# Fitting an antibody to a Spo0A homolog, step by step

The target is a homolog of stage 0 sporulation protein A from Lachnospiraceae, and the sequence shown may be one domain of it. In spore-forming bacteria, Spo0A is the master switch for sporulation.

Target sequence: MSKEKNAAILLISDDKNIFDTVQTLLKDKWEVKQYKFSELGKDALQGDFIVIIDFDKERIDKEQLGAIIQIKGSFGNLIPVLAILPEKNPQDIFEVLKLGAFDYITRRELNRKLEIKVKEIIRWKWYENRNLQ

The binder is an antibody Fv, a heavy chain variable domain (HC) paired with a light chain variable domain (LC). Residues are numbered sequentially along each chain as shown, not by an antibody scheme.

Starting binder: VH: QVQLQQPGAELVKPGASVRLSCKASGYNFLNFFIYWVRQRPGQGLQSIGGILPRLEVTNFNERFKTKATLTVDKSSSIAYLQLNSLTSEDSAVYYCTRLNLYDGAVMFAYWGQGTLVTVSA VL: DIQMTQTTSSLSASLGDRVTISCRASQDISKRLNWYQQKPDGTVKLLIYYTSNLFSGVSSRFSGSGSGTDYSLTIKNLEQEDIATYFCQQSYSLTDTFGGGTKLEIK

Predicted complex (target, then binder):
Amino acid sequence: MSKEKNAAILLISDDKNIFDTVQTLLKDKWEVKQYKFSELGKDALQGDFIVIIDFDKERIDKEQLGAIIQIKGSFGNLIPVLAILPEKNPQDIFEVLKLGAFDYITRRELNRKLEIKVKEIIRWKWYENRNLQ
Amino acid sequence: QVQLQQPGAELVKPGASVRLSCKASGYNFLNFFIYWVRQRPGQGLQSIGGILPRLEVTNFNERFKTKATLTVDKSSSIAYLQLNSLTSEDSAVYYCTRLNLYDGAVMFAYWGQGTLVTVSA
Amino acid sequence: DIQMTQTTSSLSASLGDRVTISCRASQDISKRLNWYQQKPDGTVKLLIYYTSNLFSGVSSRFSGSGSGTDYSLTIKNLEQEDIATYFCQQSYSLTDTFGGGTKLEIK
């Protein structure tokens, strides 16, 4: 509980249904703020965040993949990114991880896995901040 | 002091399999991709594929999909490359390397010293 | 696969010289180009990442430039320790590919 008050969730998504789902699943424990992809880079964002990026329903394109790079550039390489993928596609999974996403989840898995994944990221952030190896 | 330690050489017979090791130290093994790169005698560097230890997600260069298997031992911080059905064309130096991400750029910042695999009858 | 071409396979130069090693990609790689040094003993080290950024601990005698499909590595004030083979590598696609290498010798 106390760890959760120090982190906010930034959701990058153009899909209102995804925002509503994510907020319903997480709002009791974390503040969730939505940004559209077109809004990236307009504001200087500060703080201790977990970033969730919701990739396009049809396929992942280069502009959406660029959001990972842009977030890492804005918040630093250690900012945790969770990728929401439209479906389980091995090449898409590998690419988001290679570009620096911490983990992924498919849209179908949101209700079952989203909170678990966020808690895993929080534990990982705590471990990295202690410099344990 | 990131280090990737590889055995110096392996001598194997045609048709056999070999498992090459890469012992990582000086960083959190789970958080970074390990890639494998082959260099045949007198030739350039060729990427085989990579693995992210935490999730065990892999990707291969198409030509190596049936030749190579990538695995890890998370508790020992060791990455493995297994090569199957060896022929003389598999004689090469095999490097492990760690993928890095800096400022949105991707590169192979740390390299093992390589393992020389010799396939001979 | 994106093909990386280093047309010069071998290059001889004198101590103190300035040399430029070229690398061409088969398509635009948006500056996602790295340079590596392989010493005669097989040791490989990163020199330059993202076209022009010097990796930590690398001499400022090394510099990189380029865009689109055309990239280069420049080494100034050549020293004996620069005897090596130099490889470019693109990180634009999922399948990373290397150039064929340019072997530098000091005459």

The site is mostly helical. Its middle is greasy, with Phe94 and Leu97 of the target side by side and Ile93 close by in sequence. Lys98 and Lys62 add positive charge, Phe102 and Asp103 lie just beyond, and Trp124 and Tyr127 form an aromatic patch on another helix. In the starting model, HC loops 1 and 2 cover the greasy middle, while HC loop 3 and LC loop 3 work around Lys98. Structures and binding outcomes alike are computed by a structure prediction model, and nothing here was measured in a lab.

Each step below tries one or more substitutions on the current lead, which changes only when a variant is predicted to do better.

1. I would be grateful to learn whether the LC serine 93 to alanine variant is expected to keep, gain or lose binding to the target. It is likely to gain binding, and it becomes the current lead. Residue 93 sits in LC loop 3 and makes only slight contact with target Lys98, both as serine and as alanine. Elsewhere, a backbone hydrogen bond from HC Leu101 to target Asn77 disappears from the model. The contacts therefore don't explain the gain. Perhaps a small nonpolar residue simply suits a spot where serine's hydroxyl has no partner on the target.

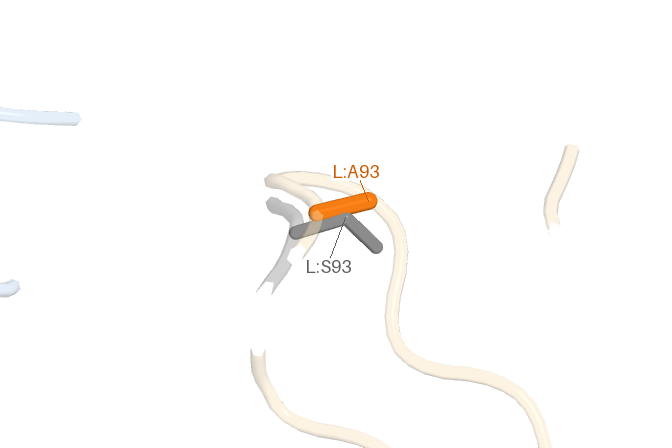
LC serine 93 to alanine, with the old side chain in gray and the new one in orange; no target residue, which would be blue, is close enough to be drawn. Throughout, dashed lines are the polar contacts of just the one model drawn; some don't hold up in repeat predictions, and the text doesn't count them.

2. Would you expect HC leucine 52 to threonine, HC asparagine 59 to serine and LC tyrosine 92 to phenylalanine, made together, to help this binder engage the target? No, the prediction is that they hinder it, and the current lead stays. In HC loop 2, Leu52 packs against target Leu97, and threonine hardly reaches it. Ser59 still packs on target Phe94, as Asn59 did. In LC loop 3, Phe92 stays against target Lys62 but loses the hydrogen bond that Tyr92 makes through its backbone. A smaller, more polar residue facing a leucine is one likely cost, though the three changes can't be separated.

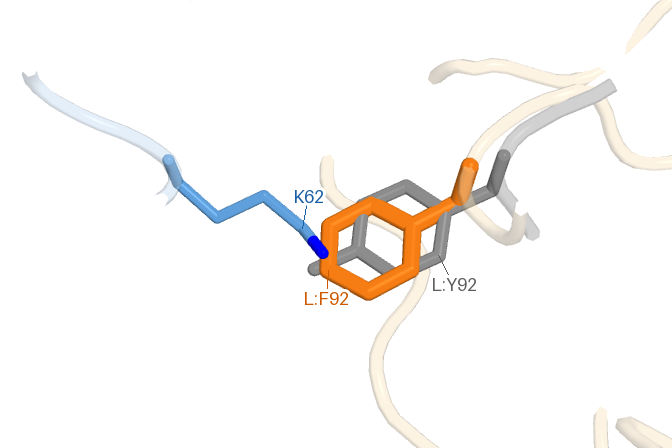
LC tyrosine 92 to phenylalanine beside target Lys62.

3. What happens to binding of the target when the binder carries HC tyrosine 35 to methionine, HC arginine 54 to glutamate and LC leucine 94 to serine? Binding probably deteriorates, by a large margin, so the lead is unchanged. In the lead, Tyr35 packs on target Phe94. Arg54 packs on target Phe102 and uses its side chain to hydrogen-bond to that residue's backbone. LC Leu94 packs on target Gln91, Phe94 and Glu95, and its own backbone bonds to Lys98. The model gives the variant no reliable placement, so there are no new contacts to compare. Small, polar serine seems a poor substitute for leucine on a greasy surface, but any of the three could be to blame.

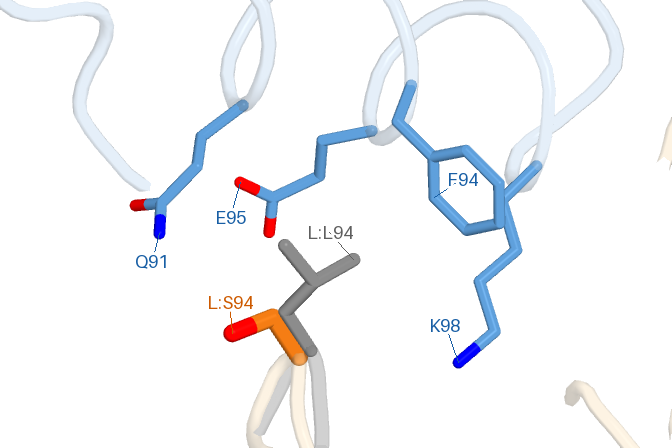
LC leucine 94 to serine, the variant laid onto the earlier design's pose, with target Gln91, Phe94, Glu95 and Lys98.

4. I would be grateful to learn whether the variant with HC phenylalanine 33 to tyrosine, HC threonine 58 to methionine and LC alanine 93 to aspartate is expected to keep, gain or lose binding. It is likely to lose a great deal, and the current lead stands. Phe33, in HC loop 1, packs on target Phe94, Leu97 and Lys98. Thr58 only brushes Phe94, and LC Ala93 has slight contact with Lys98. The variant's position on the target can't be trusted, so the fate of these contacts is unknown. Tyrosine would bring a polar hydroxyl into a mostly nonpolar contact, which may hurt, but nothing here isolates it from the other two.

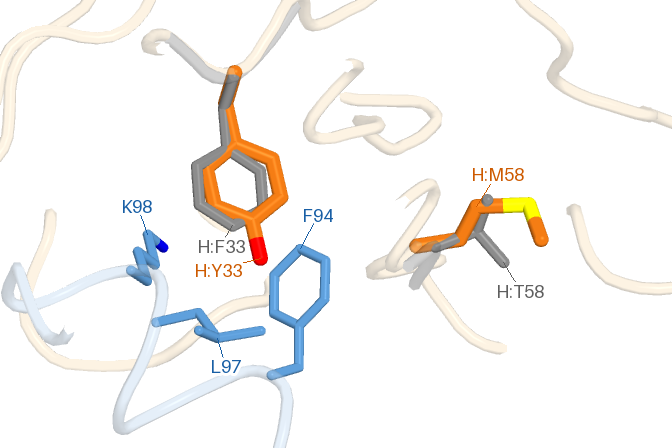
HC phenylalanine 33 to tyrosine and HC threonine 58 to methionine, the variant laid onto the earlier design's pose, with target Phe94, Leu97 and Lys98.

5. Would you expect HC leucine 55 to phenylalanine together with LC aspartate 96 to glutamate to help this binder engage the target? No, they should hinder engagement badly, and the lead remains as it was. Leu55 lies in HC loop 2 and packs on target Leu97 and Asp103. LC Asp96 forms a salt bridge with target Lys98. The model can't settle on a pose for the variant. Both new side chains keep the character of the old ones but are larger, so a lack of spare room is a reasonable guess. Which of them matters is not clear from this pair.

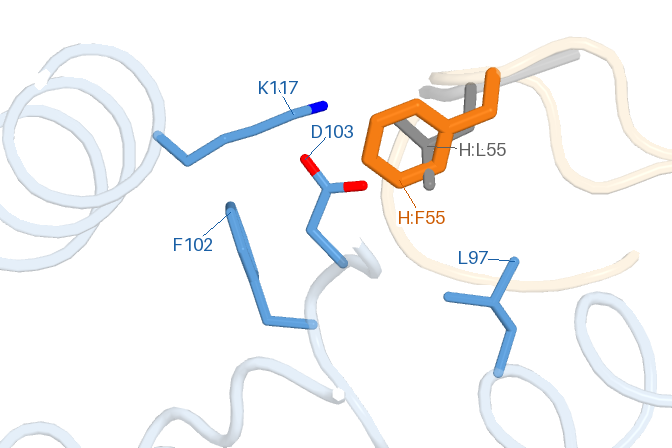
HC leucine 55 to phenylalanine, the variant laid onto the earlier design's pose, with target Leu97, Phe102, Asp103 and Lys117.

6. What happens to binding of the target when the binder carries HC valine 57 to methionine, HC leucine 99 to glutamate and HC aspartate 103 to histidine? Binding probably deteriorates, and the lead keeps its place. The modelled binder also settles differently on the target. Val57 had packed on target Ile93, Phe94 and Leu97; Met57 now packs on Lys119 and Ile122. HC Leu99 had packed on Lys98; Glu99 instead forms a salt bridge with target Arg123 and hydrogen-bonds to Tyr127. HC Asp103 had slight contact with Asn77, and His103 has no lasting one. The new charge pair apparently doesn't repay the greasy contacts given up, though the blame can't be divided.

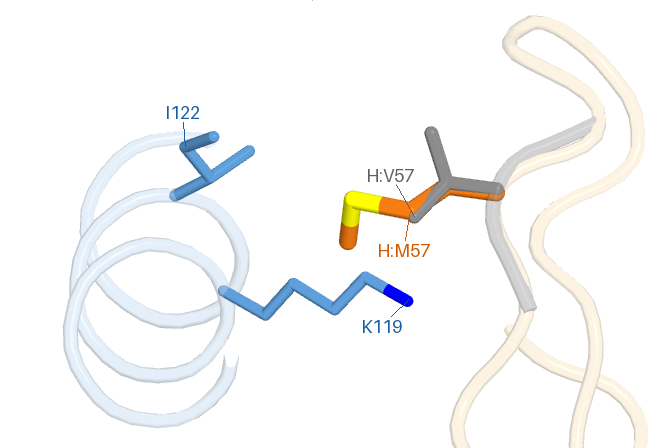
HC valine 57 to methionine, the old binder laid onto the new pose, with target Lys119 and Ile122.

7. I would be grateful to learn whether the variant with HC leucine 101 to glycine, HC valine 106 to arginine and LC aspartate 96 to isoleucine is expected to keep, gain or lose binding. It is likely to lose binding, and the current lead survives. Again the modelled pose changes. Arg106, in HC loop 3, hydrogen-bonds to the backbone of target Gly73 and packs on Ser74, Phe75 and Gly76, where Val106 had only grazed Lys98 and Leu99. Gly101 gives up Leu101's light contacts with target Asn77, Leu99 and Gly100. Ile96 has no charge to pair with Lys98, so the LC salt bridge is gone. That loss may matter, but the three changes arrive together.

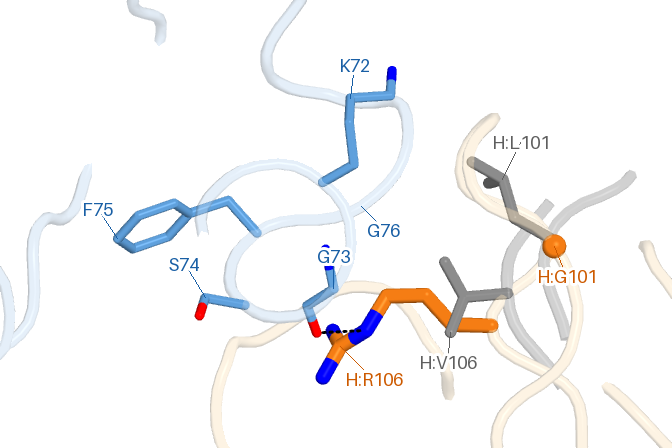
HC valine 106 to arginine and HC leucine 101 to glycine, the old binder laid onto the new pose, with target Lys72, Gly73, Ser74, Phe75 and Gly76.

8. Would you expect HC leucine 55 to phenylalanine, by itself, to help this binder engage the target? No, it should hinder engagement severely, so the lead doesn't move. With a single substitution, the predicted harm belongs to this position. Leucine packs on target Leu97 and Asp103, whereas the phenylalanine variant has no pose worth relying on. Both residues are greasy, so the likelier problem is size: the larger ring may not fit the space that leucine fills.

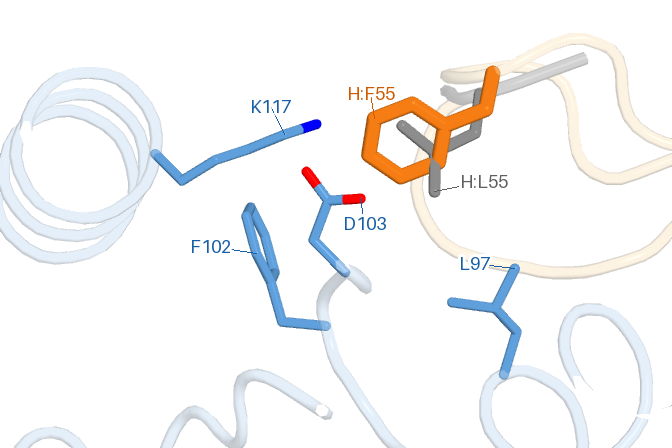
HC leucine 55 to phenylalanine, the variant laid onto the earlier design's pose, with target Leu97, Phe102, Asp103 and Lys117.

9. What happens to binding of the target when the binder carries LC leucine 94 to phenylalanine? Binding probably deteriorates, and the lead holds. Here too the change stands alone. Phe94 of the LC still packs on target Gln91, Phe94 and Glu95, just as the leucine does. What disappears is the hydrogen bond from residue 94's backbone to target Lys98. A bulkier side chain may shift the loop enough to cost that bond, even with its greasy contacts intact.

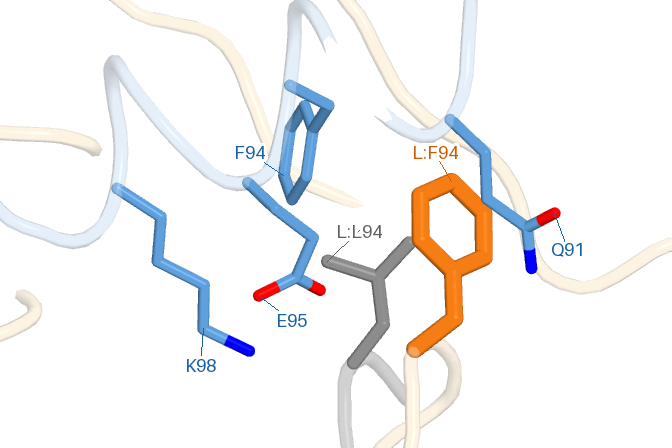
LC leucine 94 to phenylalanine, with target Gln91, Phe94, Glu95 and Lys98.

10. I would be grateful to learn whether the variant with HC valine 106 to asparagine and LC tyrosine 92 to histidine is expected to keep, gain or lose binding. It is likely to gain binding, and it becomes the current lead. In HC loop 3, Val106 only skims target Lys98 and Leu99. Asn106 packs on Lys98 and its side chain hydrogen-bonds to that residue's backbone. LC His92 still packs on target Lys62 and hydrogen-bonds to it, replacing the bond from tyrosine's backbone. A polar side chain that can hydrogen-bond, where valine's cannot, is a plausible source of the gain, but the pair isn't split.

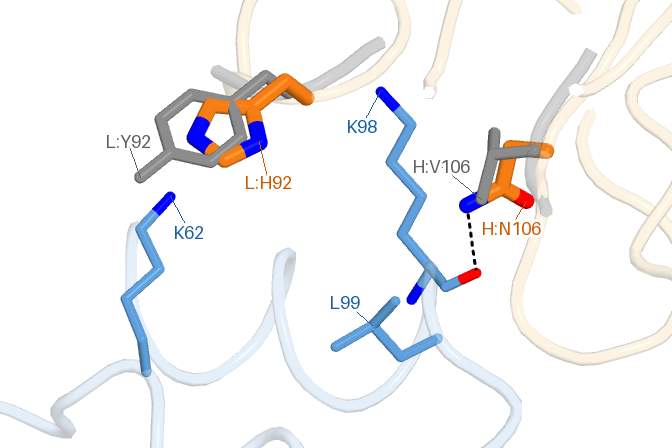
HC valine 106 to asparagine and LC tyrosine 92 to histidine, with target Lys62, Lys98 and Leu99.

11. Would you expect HC arginine 54 to glycine to help this binder engage the target? No, it should hinder engagement greatly, and the lead stays put. Arg54, in HC loop 2, packs on target Phe102 and its side chain hydrogen-bonds to the backbone there. Glycine has no side chain to do either job, and the model no longer places the binder with any certainty. As the only substitution, it ties the predicted loss to this position.

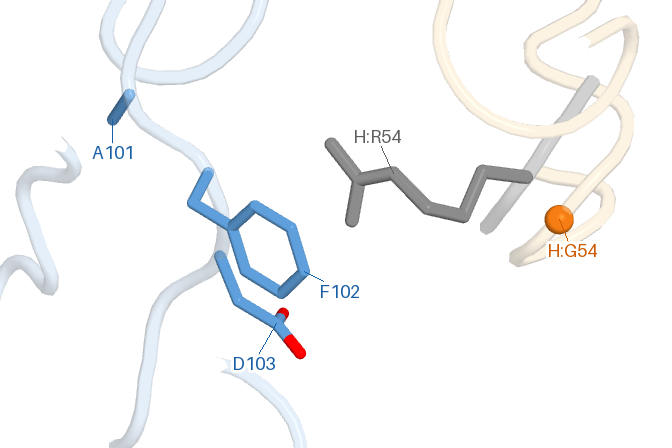
HC arginine 54 to glycine, with target Ala101, Phe102 and Asp103.

12. What happens to binding of the target when the binder carries HC leucine 55 to phenylalanine and HC leucine 99 to valine? Binding probably deteriorates, again by a wide margin, and the lead is retained. Leu55 packs on target Leu97 and Asp103, and HC Leu99 packs on target Lys98. The variant's pose is too uncertain to read. Phenylalanine at 55 is enough to account for the result, since alone it is predicted to be just as damaging a kind of change. What valine at 99 contributes stays unknown.

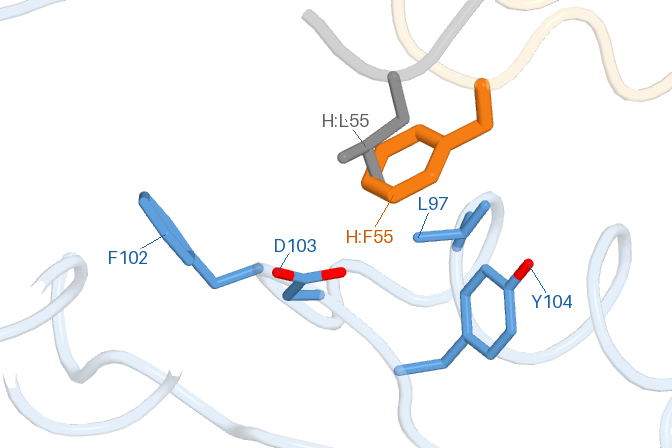
HC leucine 55 to phenylalanine, with target Leu97, Phe102, Asp103 and Tyr104.

13. I would be grateful to learn whether the variant with HC tyrosine 35 to tryptophan, HC leucine 52 to glutamate and HC glycine 104 to glutamine is expected to keep, gain or lose binding. It is likely to lose binding, so the lead stays. The contacts look fuller in places: Trp35 packs on target Lys98 as well as Phe94, and Gln104 packs on Ile69, which Gly104 only touched. Glu52 still packs on target Leu97, but HC Leu101 no longer packs on target Leu99. A charged residue against a leucine is a likely penalty, though the other two changes could share it.

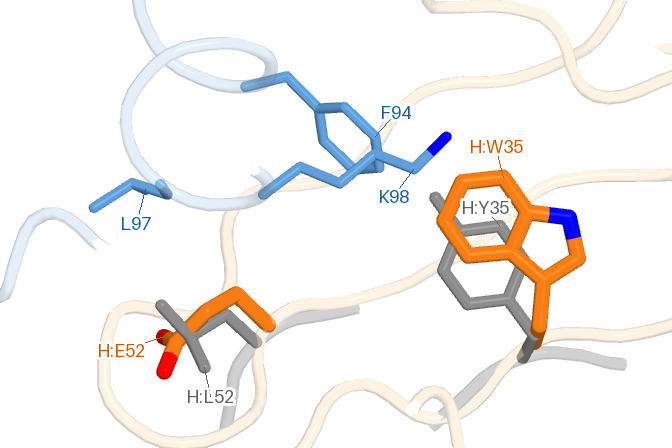
HC tyrosine 35 to tryptophan and HC leucine 52 to glutamate, with target Phe94, Leu97 and Lys98.

14. Would you expect HC arginine 54 to glutamate, HC aspartate 103 to glutamine and HC asparagine 106 to valine to help this binder engage the target? No, they should hinder it heavily, and the lead is untouched. Arg54 holds target Phe102, and Asn106 holds Lys98, each with a side-chain hydrogen bond to the target's backbone. HC Asp103 has no steady contact in the lead. The variant has no trustworthy pose. Glutamate reverses arginine's charge and valine can't make asparagine's bond, so both losses are plausible causes, but they aren't separated.

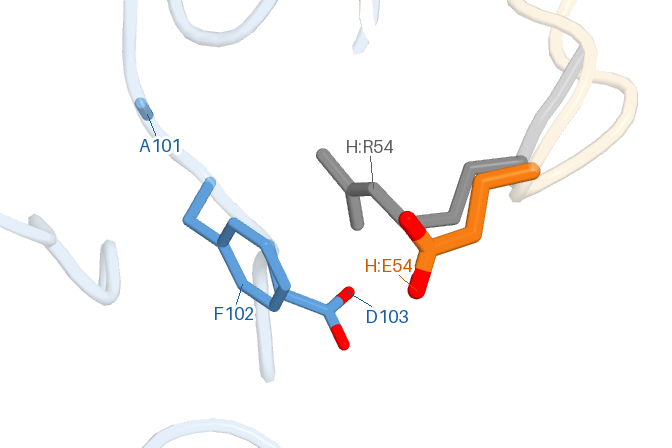
HC arginine 54 to glutamate, the variant laid onto the earlier design's pose, with target Ala101, Phe102 and Asp103.

15. What happens to binding of the target when the binder carries HC glycine 50 to aspartate, HC leucine 101 to isoleucine and LC leucine 94 to isoleucine? Binding probably deteriorates sharply, and the lead goes on unchanged. Gly50 lies in HC loop 2, just touching target Phe94. HC Leu101 packs on target Leu99, and LC Leu94 has its greasy contacts plus the backbone bond to Lys98. None of this can be followed into the variant, whose placement is unsure. Aspartate puts charge and bulk near a phenylalanine, which makes it a fair suspect, but no more than that.

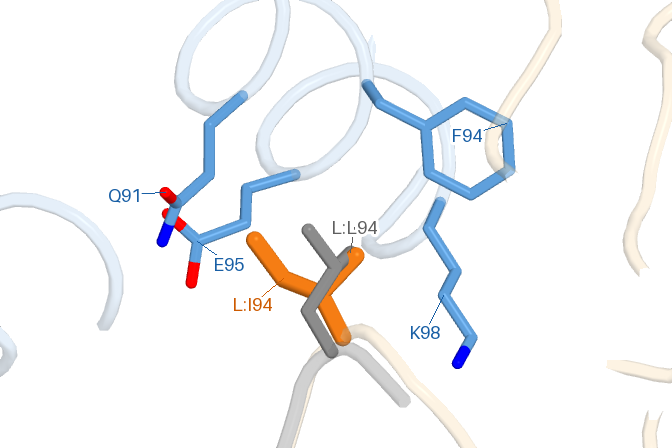
LC leucine 94 to isoleucine, the variant laid onto the earlier design's pose, with target Gln91, Phe94, Glu95 and Lys98.

16. I would be grateful to learn whether the variant with HC asparagine 31 to phenylalanine, LC lysine 31 to asparagine and LC histidine 92 to tyrosine is expected to keep, gain or lose binding. It is likely to gain binding, and it becomes the current lead. In HC loop 1, Asn31 barely meets target Trp124 and Glu128, while Phe31 packs on Phe102, Trp124 and Tyr127. LC residue 31 has no steady contact before or after. LC Tyr92 keeps its packing on Lys62 and regains the backbone hydrogen bond. An aromatic ring among aromatic neighbors is the most visible new contact, though the three changes come as a set.

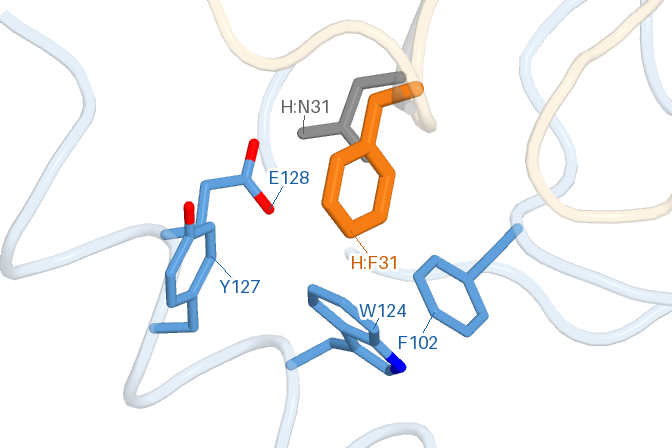
HC asparagine 31 to phenylalanine, with target Phe102, Trp124, Tyr127 and Glu128.

17. Would you expect HC tyrosine 102 to asparagine and LC arginine 32 to glycine to help this binder engage the target? No, engagement seems unaffected in the prediction, and the lead stays. HC residue 102 has no steady contact with the target as tyrosine or as asparagine. LC Arg32 only brushes target Ile69, and glycine drops even that. With so little at stake in either place, a level result is unsurprising.

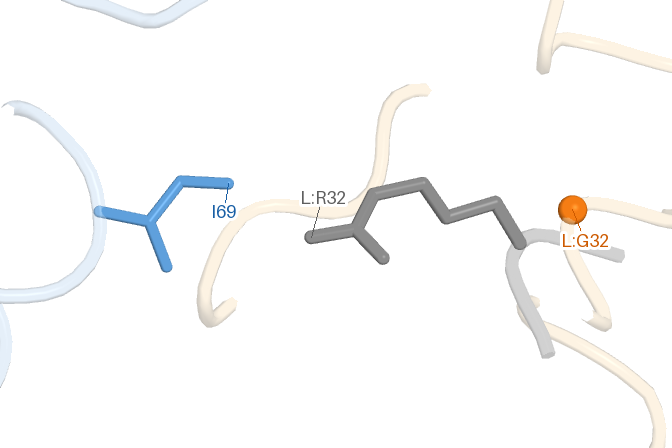
LC arginine 32 to glycine, with target Ile69.

The best design overall is therefore the lead from step 16, predicted to be far better than the starting binder. It differs from it by HC Phe31, HC Asn106, LC Asn31 and LC Ala93.

Final binder: VH: QVQLQQPGAELVKPGASVRLSCKASGYNFLFFFIYWVRQRPGQGLQSIGGILPRLEVTNFNERFKTKATLTVDKSSSIAYLQLNSLTSEDSAVYYCTRLNLYDGANMFAYWGQGTLVTVSA VL: DIQMTQTTSSLSASLGDRVTISCRASQDISNRLNWYQQKPDGTVKLLIYYTSNLFSGVSSRFSGSGSGTDYSLTIKNLEQEDIATYFCQQSYALTDTFGGGTKLEIK

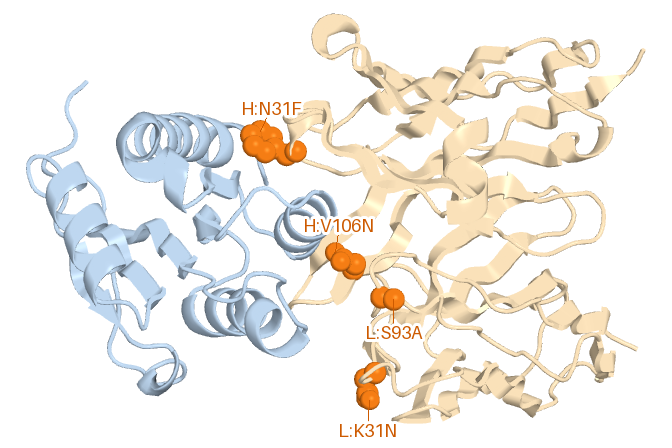
The whole final complex, with the target in pale blue, the binder in pale orange and the side chains that differ from the start as orange spheres.

What does this target want from a binder? The predictions favor a greasy, closely fitted center. HC Phe33, Leu52, Leu55 and Val57 cover target Phe94 and Leu97, with Tyr35 on Phe94. The firmest lesson is at HC 55, where leucine suits and phenylalanine alone is heavily penalized. At HC 52, threonine and glutamate both appear in weaker variants, so a nonpolar residue looks wise, though neither was tried alone.

Around that center, specific polar contacts seem to matter. HC 54 should stay arginine to hold Phe102: glycine alone is strongly disfavored, and glutamate does badly in company. LC 94 should stay leucine, since phenylalanine alone is worse, and serine and isoleucine fare poorly in mixed sets. Near Lys98, LC Asp96 supplies a matching charge and HC Asn106 a side-chain hydrogen bond, both with support only from combined changes. LC 92 appears to accept tyrosine or histidine against Lys62, and LC 93 prefers alanine to serine.

At the edge, an aromatic residue at HC 31 is a promising match for Trp124 and Tyr127. The things to avoid are extra bulk at HC 55 or LC 94, the loss of arginine at HC 54 and, more tentatively, charge against the greasy center. HC 102 and LC 32 look free to vary, at least to the asparagine and glycine tried together here.